# Mutating a nanobody against RsmD

The target is the bacterial 16S rRNA (guanine(966)-N(2))-methyltransferase RsmD.

Target sequence: MRVIAGVAKGHKLVKPSGDHIRPTRDRVKEAIFNSLHSYGLINGRTFIDLFSGTGSLGIEALSRGAKSVVFVDNHAEAIDCIMLNVEKLNYGPSSKIQKADAINFLRKEDYFDVALLDPPYKYEHWGKLLKRINAKSIVIESSEPVTLESDWQIIKSQKYGQTNLLIASH

Starting nanobody, numbered sequentially along the chain: QVQLVETGGGLVQPGGSLRLSCTASGFPVGDYLMTWYRQAPGKQRELVAVIFRGKGSTNYTDSVRGRFTISRDNTKNMVYLQMNSLKPEDTAVYYCNVIRGSSWGQGTQVTVSS

Nothing here is measured: all structures and binding effects are computational predictions.

## 1. Positions 52 and 57

The first mutant changes F to I at position 52 and S to R at position 57, both in the binder's CDR2 loop. F52 rests against target V14, K15, P16 and C81, while S57 grazes target P16 and S17.

The target is predicted to find this a far looser partner, so the starting design remains the incumbent. No reliable pose emerges. Losing the broad aromatic ring may hurt, as may adding a bulky arginine.

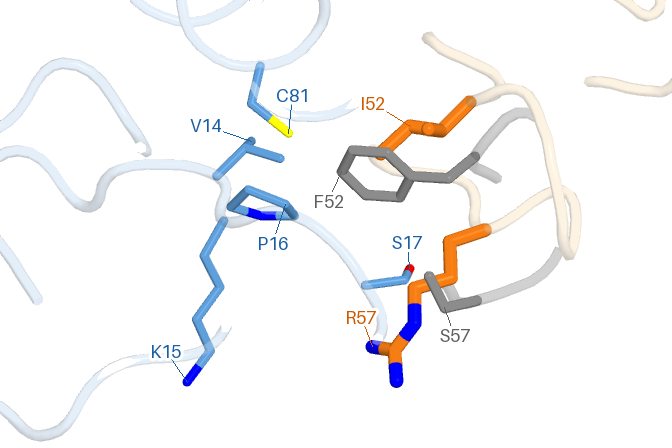
F to I at 52 and S to R at 57 near target V14, K15, P16, S17 and C81, with old side chains gray, new ones orange and target residues blue. Only one of the repeated predictions is pictured each time, with dashes for its possible hydrogen bonds; only those that persist from model to model count as bonds in the text.

## 2. Positions 53 and 100

Next come R to N at position 53 and R to P at position 100, in CDR3. R53 leans on target A76 and forms a salt bridge with target D80, while R100 only brushes target M83.

The pair is modelled as affinity-reducing and is dropped. The binder cannot be placed with confidence, leaving open whether the shorter residue at 53 or proline's backbone constraint is responsible.

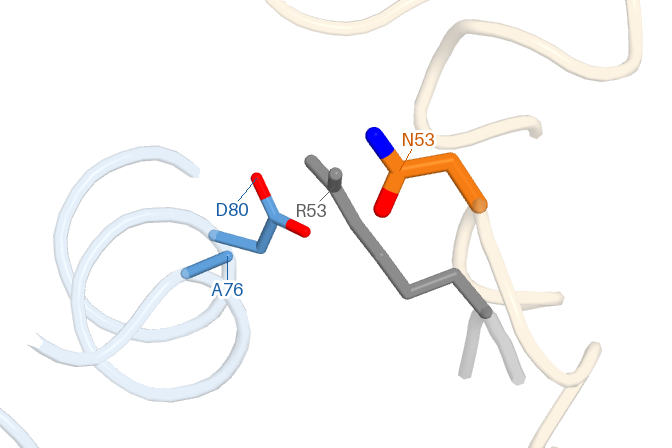
R to N at 53, with target A76 and D80.

## 3. Positions 59 and 100

This mutant has N to D at position 59 and R to Y at position 100. N59 hydrogen-bonds to the backbone of target K15, and R100 just reaches target M83.

Predicted affinity is about level, and the incumbent stays. D59 keeps the hydrogen bond and meets target V14, Y100 settles on target M83, and binder I99 reaches target D80. Binder R65 also ends up near target K12, where repulsion between positive charges may offset the added packing.

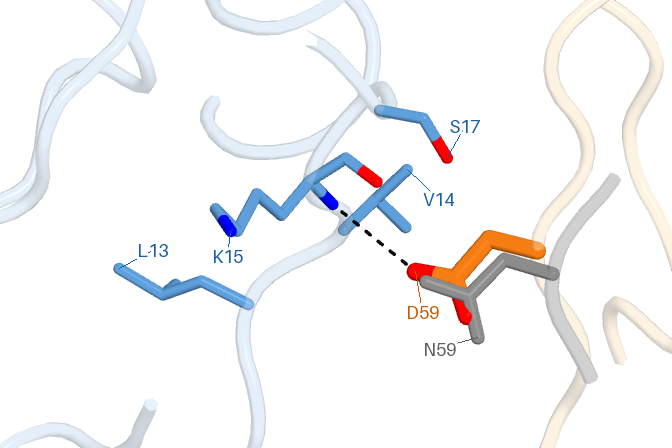
N to D at 59, with target L13, V14, K15 and S17.

## 4. Positions 33 and 53

Here L to Y at position 33, in CDR1, joins R to V at position 53. Both old residues engage target D80, L33 by packing and R53 by charge, and R53 also touches target A76.

The binder is now expected to bind far less readily, and both mutations are discarded. There is no trustworthy pose to inspect. Tyrosine might crowd the target helix, and valine offers its aspartate no polar partner.

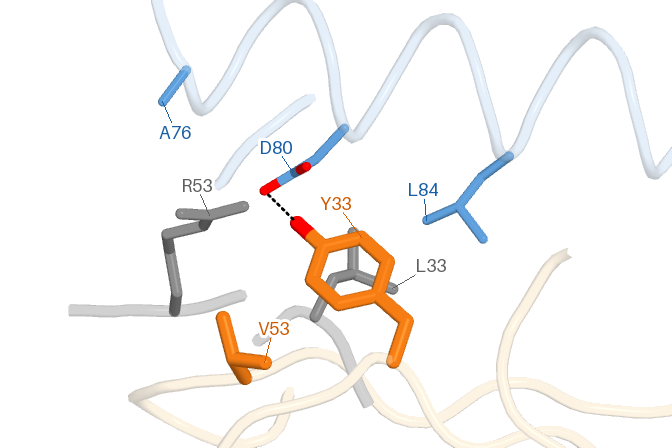
L to Y at 33 and R to V at 53, with target A76, D80 and L84.

## 5. Positions 35 and 53

The mutations are T to I at position 35 and R to H at position 53. T35 skims target L84, while R53 contacts target A76 and D80.

With these built in, the model gives the target a looser partner, so the incumbent holds. I35 still hardly reaches L84. H53 stays on A76 but trades the salt bridge for a hydrogen bond, and binder F52 loses target K15. Disturbed CDR2 contacts may account for the drop, though neither mutation is isolated.

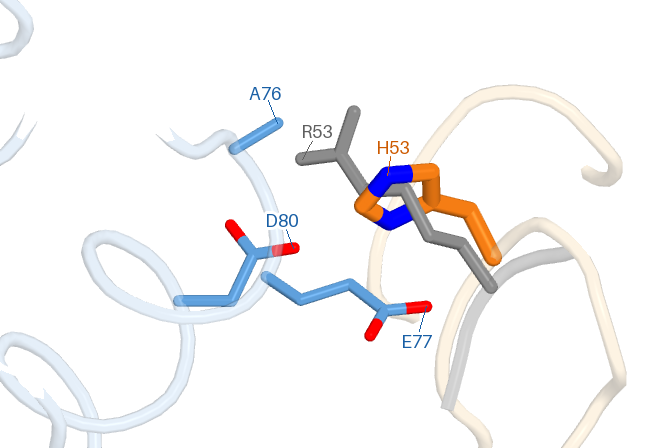
R to H at 53, with target A76, E77 and D80.

## 6. Positions 52 and 59

This mutant combines F to Y at position 52 with N to D at position 59. F52 lies between target loop residues V14 to P16 and helix residue C81, and N59 bonds to the target K15 backbone.

The computed effect is strongly affinity-reducing, with no dependable pose, and the mutant is set aside. Since D59 is tolerated in mutant 3, suspicion falls on tyrosine, whose hydroxyl may be costly to bury.

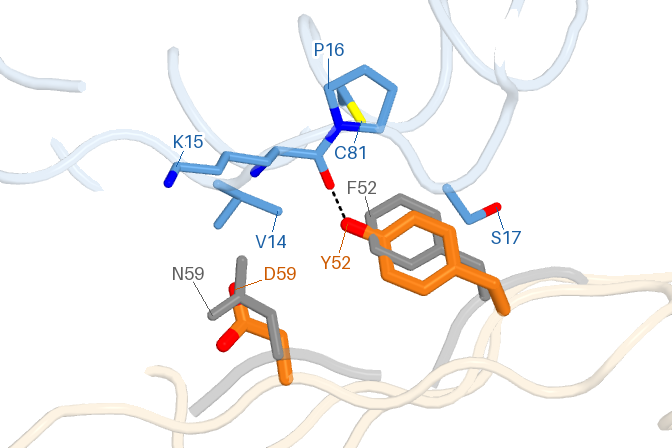
F to Y at 52 and N to D at 59, with target V14 to S17 and C81.

## 7. Positions 57 and 59

Now S to N at position 57 accompanies N to S at position 59. S57 lightly touches target P16 and S17, and N59 holds the target K15 backbone.

The prediction is rough parity, leaving the incumbent in place. N57 packs against P16, while S59 loses the hydrogen bond and only grazes target V14 and K15. A small gain and a small loss may cancel.

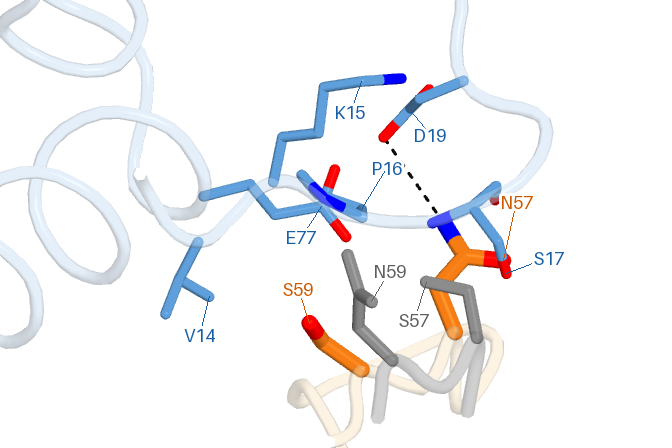
S to N at 57 and N to S at 59, with target V14, K15, P16 and S17.

## 8. Position 100

The only mutation is R to Y at position 100, where arginine makes glancing contact with target M83.

The binder is predicted to bind about as before, and tyrosine is not kept. The pose shifts: Y100 lies against target M83, E87 and I97 and hydrogen-bonds to the backbones of the first two. Binder Y37 and I99 gain target E87, and binder F52 gains target L84. However, F52 leaves target K15 and P16, and binder N59 loses its backbone bond. Loop contact appears to be traded for helix contact.

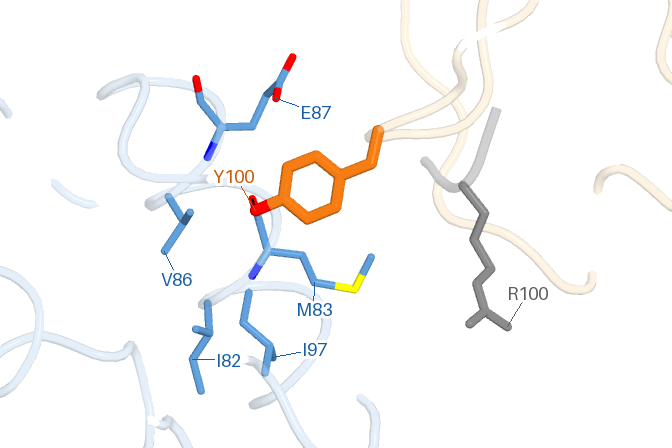
R to Y at 100, with the old binder laid onto the new pose, near target M83, E87 and I97.

## 9. Positions 53 and 59

This mutant carries R to K at position 53 and N to Q at position 59. R53 contacts target A76 and D80, and N59 the target K15 backbone.

The target is expected to find an essentially unchanged partner, so the incumbent stays. K53 has no lasting contact, while Q59 keeps the backbone bond and adds target V14. Binder Y37 bonds to target E87, binder F52 exchanges target K15 for E77, and binder R65 nears target K12. The salt bridge from 53 seems dispensable here, perhaps because other contacts compensate.

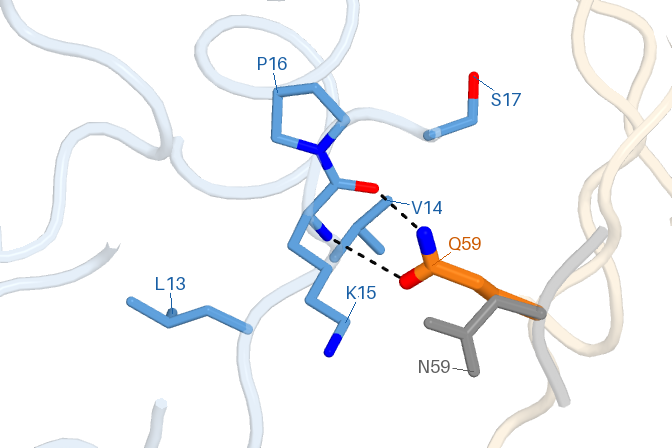
N to Q at 59, with target L13 to S17.

## 10. Position 33

The mutation is L to S at position 33, where leucine presses against target D80.

This change is modelled as affinity-enhancing, and the mutant becomes the incumbent. S33 still touches D80 and now hydrogen-bonds to it. Binder Y37 gains a bond to target E87, while binder F52 picks up target E77 and L84 and releases K15. A small hydroxyl probably suits the carboxylate better than a greasy leucine does, and may let the helix sit closer.

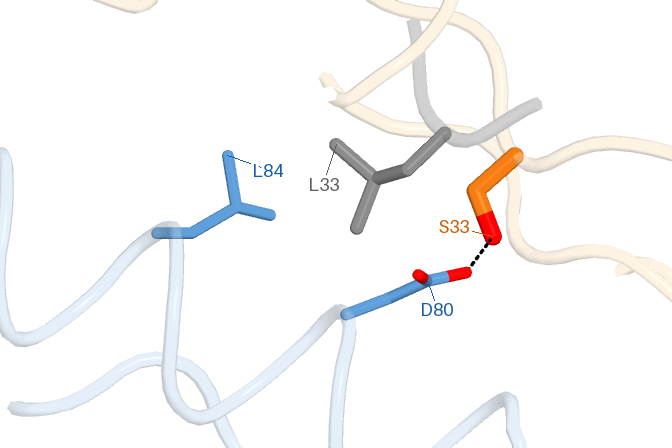
L to S at 33, with target D80 and L84.

## 11. Positions 50 and 100

On the S33 background come V to L at position 50 and R to S at position 100. V50 rests on target L84. In this incumbent, R100 lies against target M83 and forms a salt bridge with target D80.

Predicted affinity falls, and neither mutation is kept. L50 still meets L84, but S100 merely skims target M83 and E87. Binder S33, F52 and N59 lose packing with target D80, L84 and V14, respectively. The larger leucine may nudge the surfaces apart, though its effect cannot be separated from the arginine's removal.

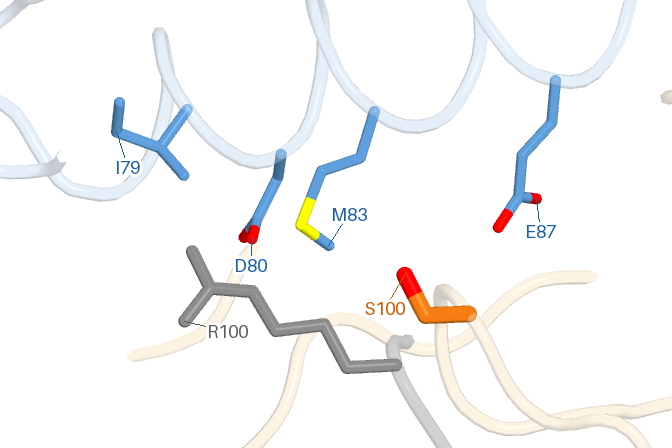
R to S at 100, with target I79, D80, M83 and E87.

## 12. Position 99

This mutant changes I to F at position 99. The CDR3 isoleucine sits against target D80 and L84.

The binder is predicted to bind far less readily, so the incumbent remains. No convincing pose is found, but a rigid phenyl ring is plausibly too large for the space beside the helix.

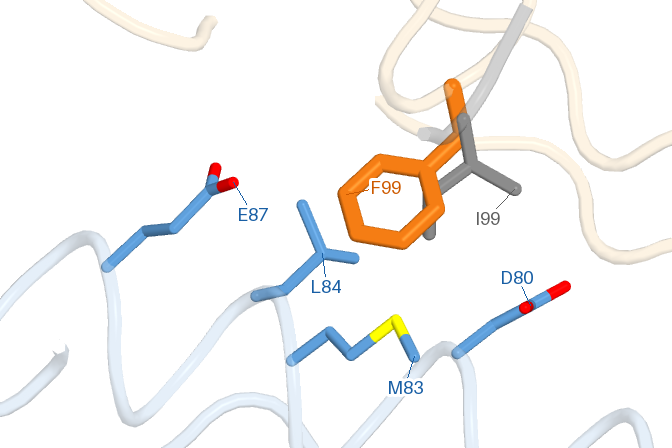
I to F at 99, with target D80, M83, L84 and E87.

## 13. Positions 55 and 99

Here K to S at position 55 is paired with I to V at position 99. K55 has no stable contact with the target, and I99 touches target D80 and L84.

The model gives the target a tighter partner, and both mutations enter the incumbent. S55 hydrogen-bonds to target E77, while V99 keeps D80 and L84 and adds target M83. A short serine may be easier to hold in place than a flexible lysine, and valine may fit the helix more snugly. Either or both could supply the gain.

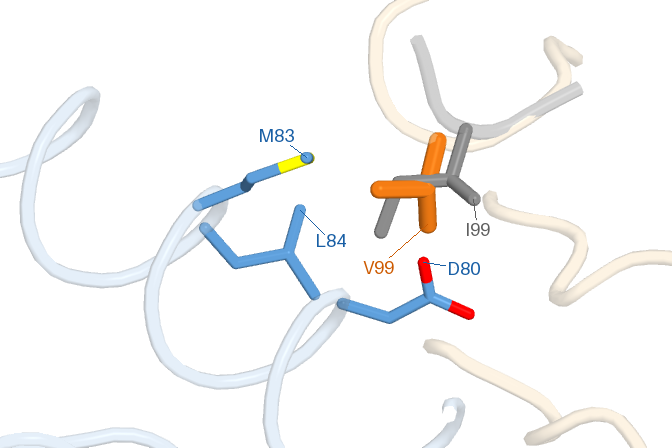
I to V at 99, with target D80, M83 and L84.

## 14. Position 52

F to Y at position 52 now appears alone. In the incumbent, F52 touches target V14, P16, E77, D80 and C81.

The change is computed to reduce affinity, and phenylalanine stays. Y52 gains target L84 but loses V14, and binder D62 and R65 ease away from target K12. Only a hydroxyl has been added, which suggests that this site prefers an unsubstituted, nonpolar ring.

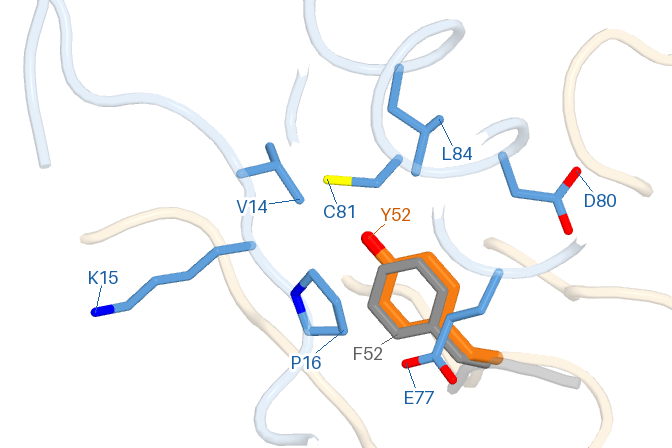
F to Y at 52, with target V14, P16, E77, D80, C81 and L84.

## 15. Position 33

The mutation is S to R at position 33. Serine both touches and hydrogen-bonds to target D80.

A large loss of affinity is predicted, and serine is retained. The mutant has no well-defined pose. Arginine could in principle pair with aspartate, but size probably matters more here, consistent with serine outdoing leucine and with the tyrosine in mutant 4.

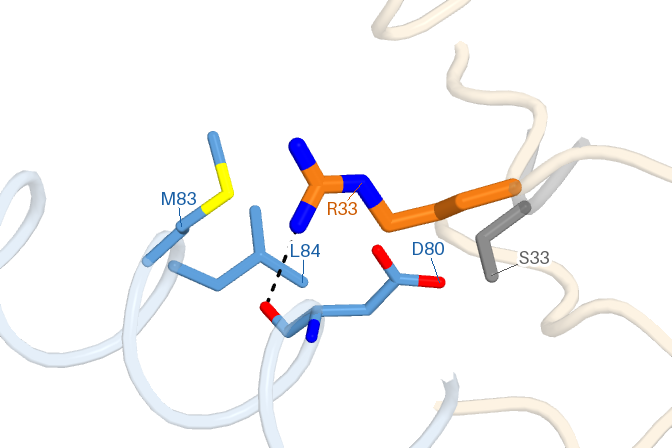
S to R at 33, with target D80, M83 and L84.

## 16. Positions 59 and 100

This mutant has N to D at position 59 and R to G at position 100. N59 lies against target V14 and K15 and bonds to the K15 backbone, while R100 now contacts just target M83.

The binder is expected to bind more readily, making this the incumbent. D59 keeps V14 and the backbone bond, G100 scarcely reaches M83, and binder D62 loses its packing against target K12. These contacts do not explain the gain, and neither mutation can be credited alone.

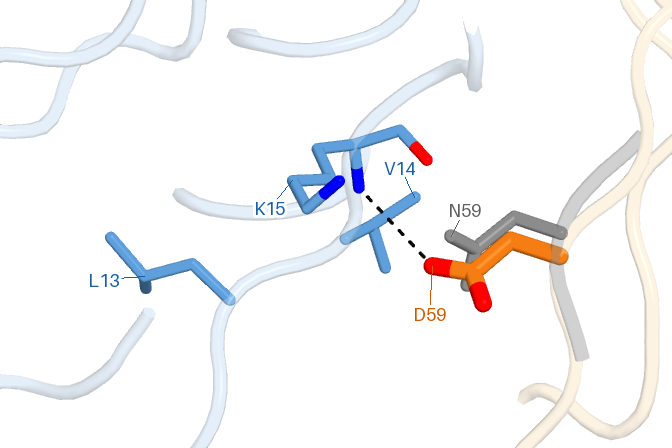
N to D at 59, with target L13, V14 and K15.

## 17. Position 57

The mutation is S to Q at position 57. In this incumbent, serine touches target S17 and hydrogen-bonds to its backbone.

The target is predicted to find much the same partner, so serine stays. Q57 reaches target P16 and G18 and bonds to the G18 backbone. Binder D59 gains packing with target K15, while binder F52 loses target K15 and L84. One backbone bond seems simply to replace another.

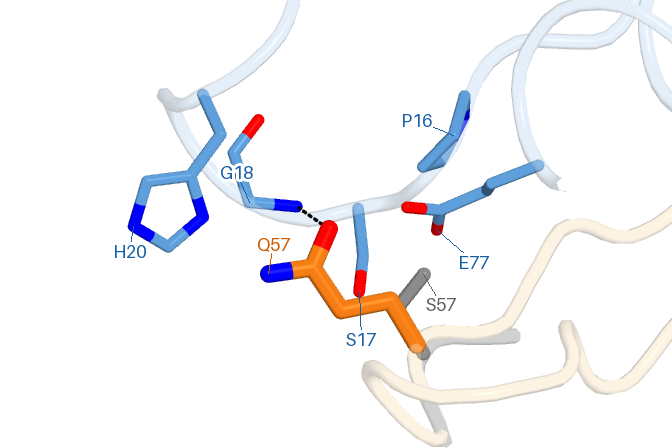
S to Q at 57, with target P16, S17, G18, H20 and E77.

## What RsmD wants from a binder

The best design is mutant 16, with predicted binding far better than the starting nanobody's. It carries L to S at position 33, K to S at 55, N to D at 59, I to V at 99 and R to G at 100.

Final sequence: QVQLVETGGGLVQPGGSLRLSCTASGFPVGDYSMTWYRQAPGKQRELVAVIFRGSGSTDYTDSVRGRFTISRDNTKNMVYLQMNSLKPEDTAVYYCNVVGGSSWGQGTQVTVSS

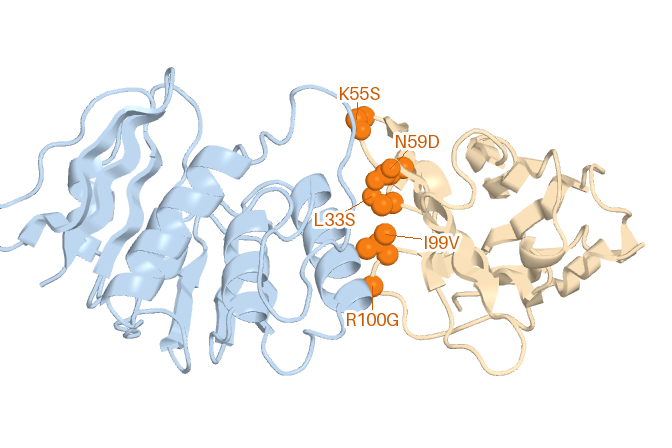
The final complex, with the target pale blue, the binder pale orange and side chains that differ from the start as orange spheres.

The predictions favor a binder that spans the target's K12 to S17 loop and its A76 to E87 helix. Phenylalanine at binder position 52 bridges the two, and every mutant replacing it fares worse.

Along the helix, they favor compact side chains: serine at 33 bonding to target D80 and, tested only together, serine at 55 bonding to target E77 and valine at 99 against target D80, M83 and L84. Arginine at 53 pairs with D80, and only the mutant keeping a positive charge there holds level. Binder L47 and V50 cover target L84, while binder Y37 bonds to target E87.

The loop side looks more tolerant. Polar residues at binder positions 57 and 59 hydrogen-bond to the target backbone, and binder D62 forms a salt bridge with target K12, although binder R65 keeps a like charge nearby. Position 100 appears to need no side chain, at least alongside D59, and extra contacts from tyrosine there bring no predicted benefit.

Above all, the predictions favor avoiding bulk at 33 and 99, even when its charge or hydrophobicity looks suitable, and keeping a hydroxyl off the ring at 52.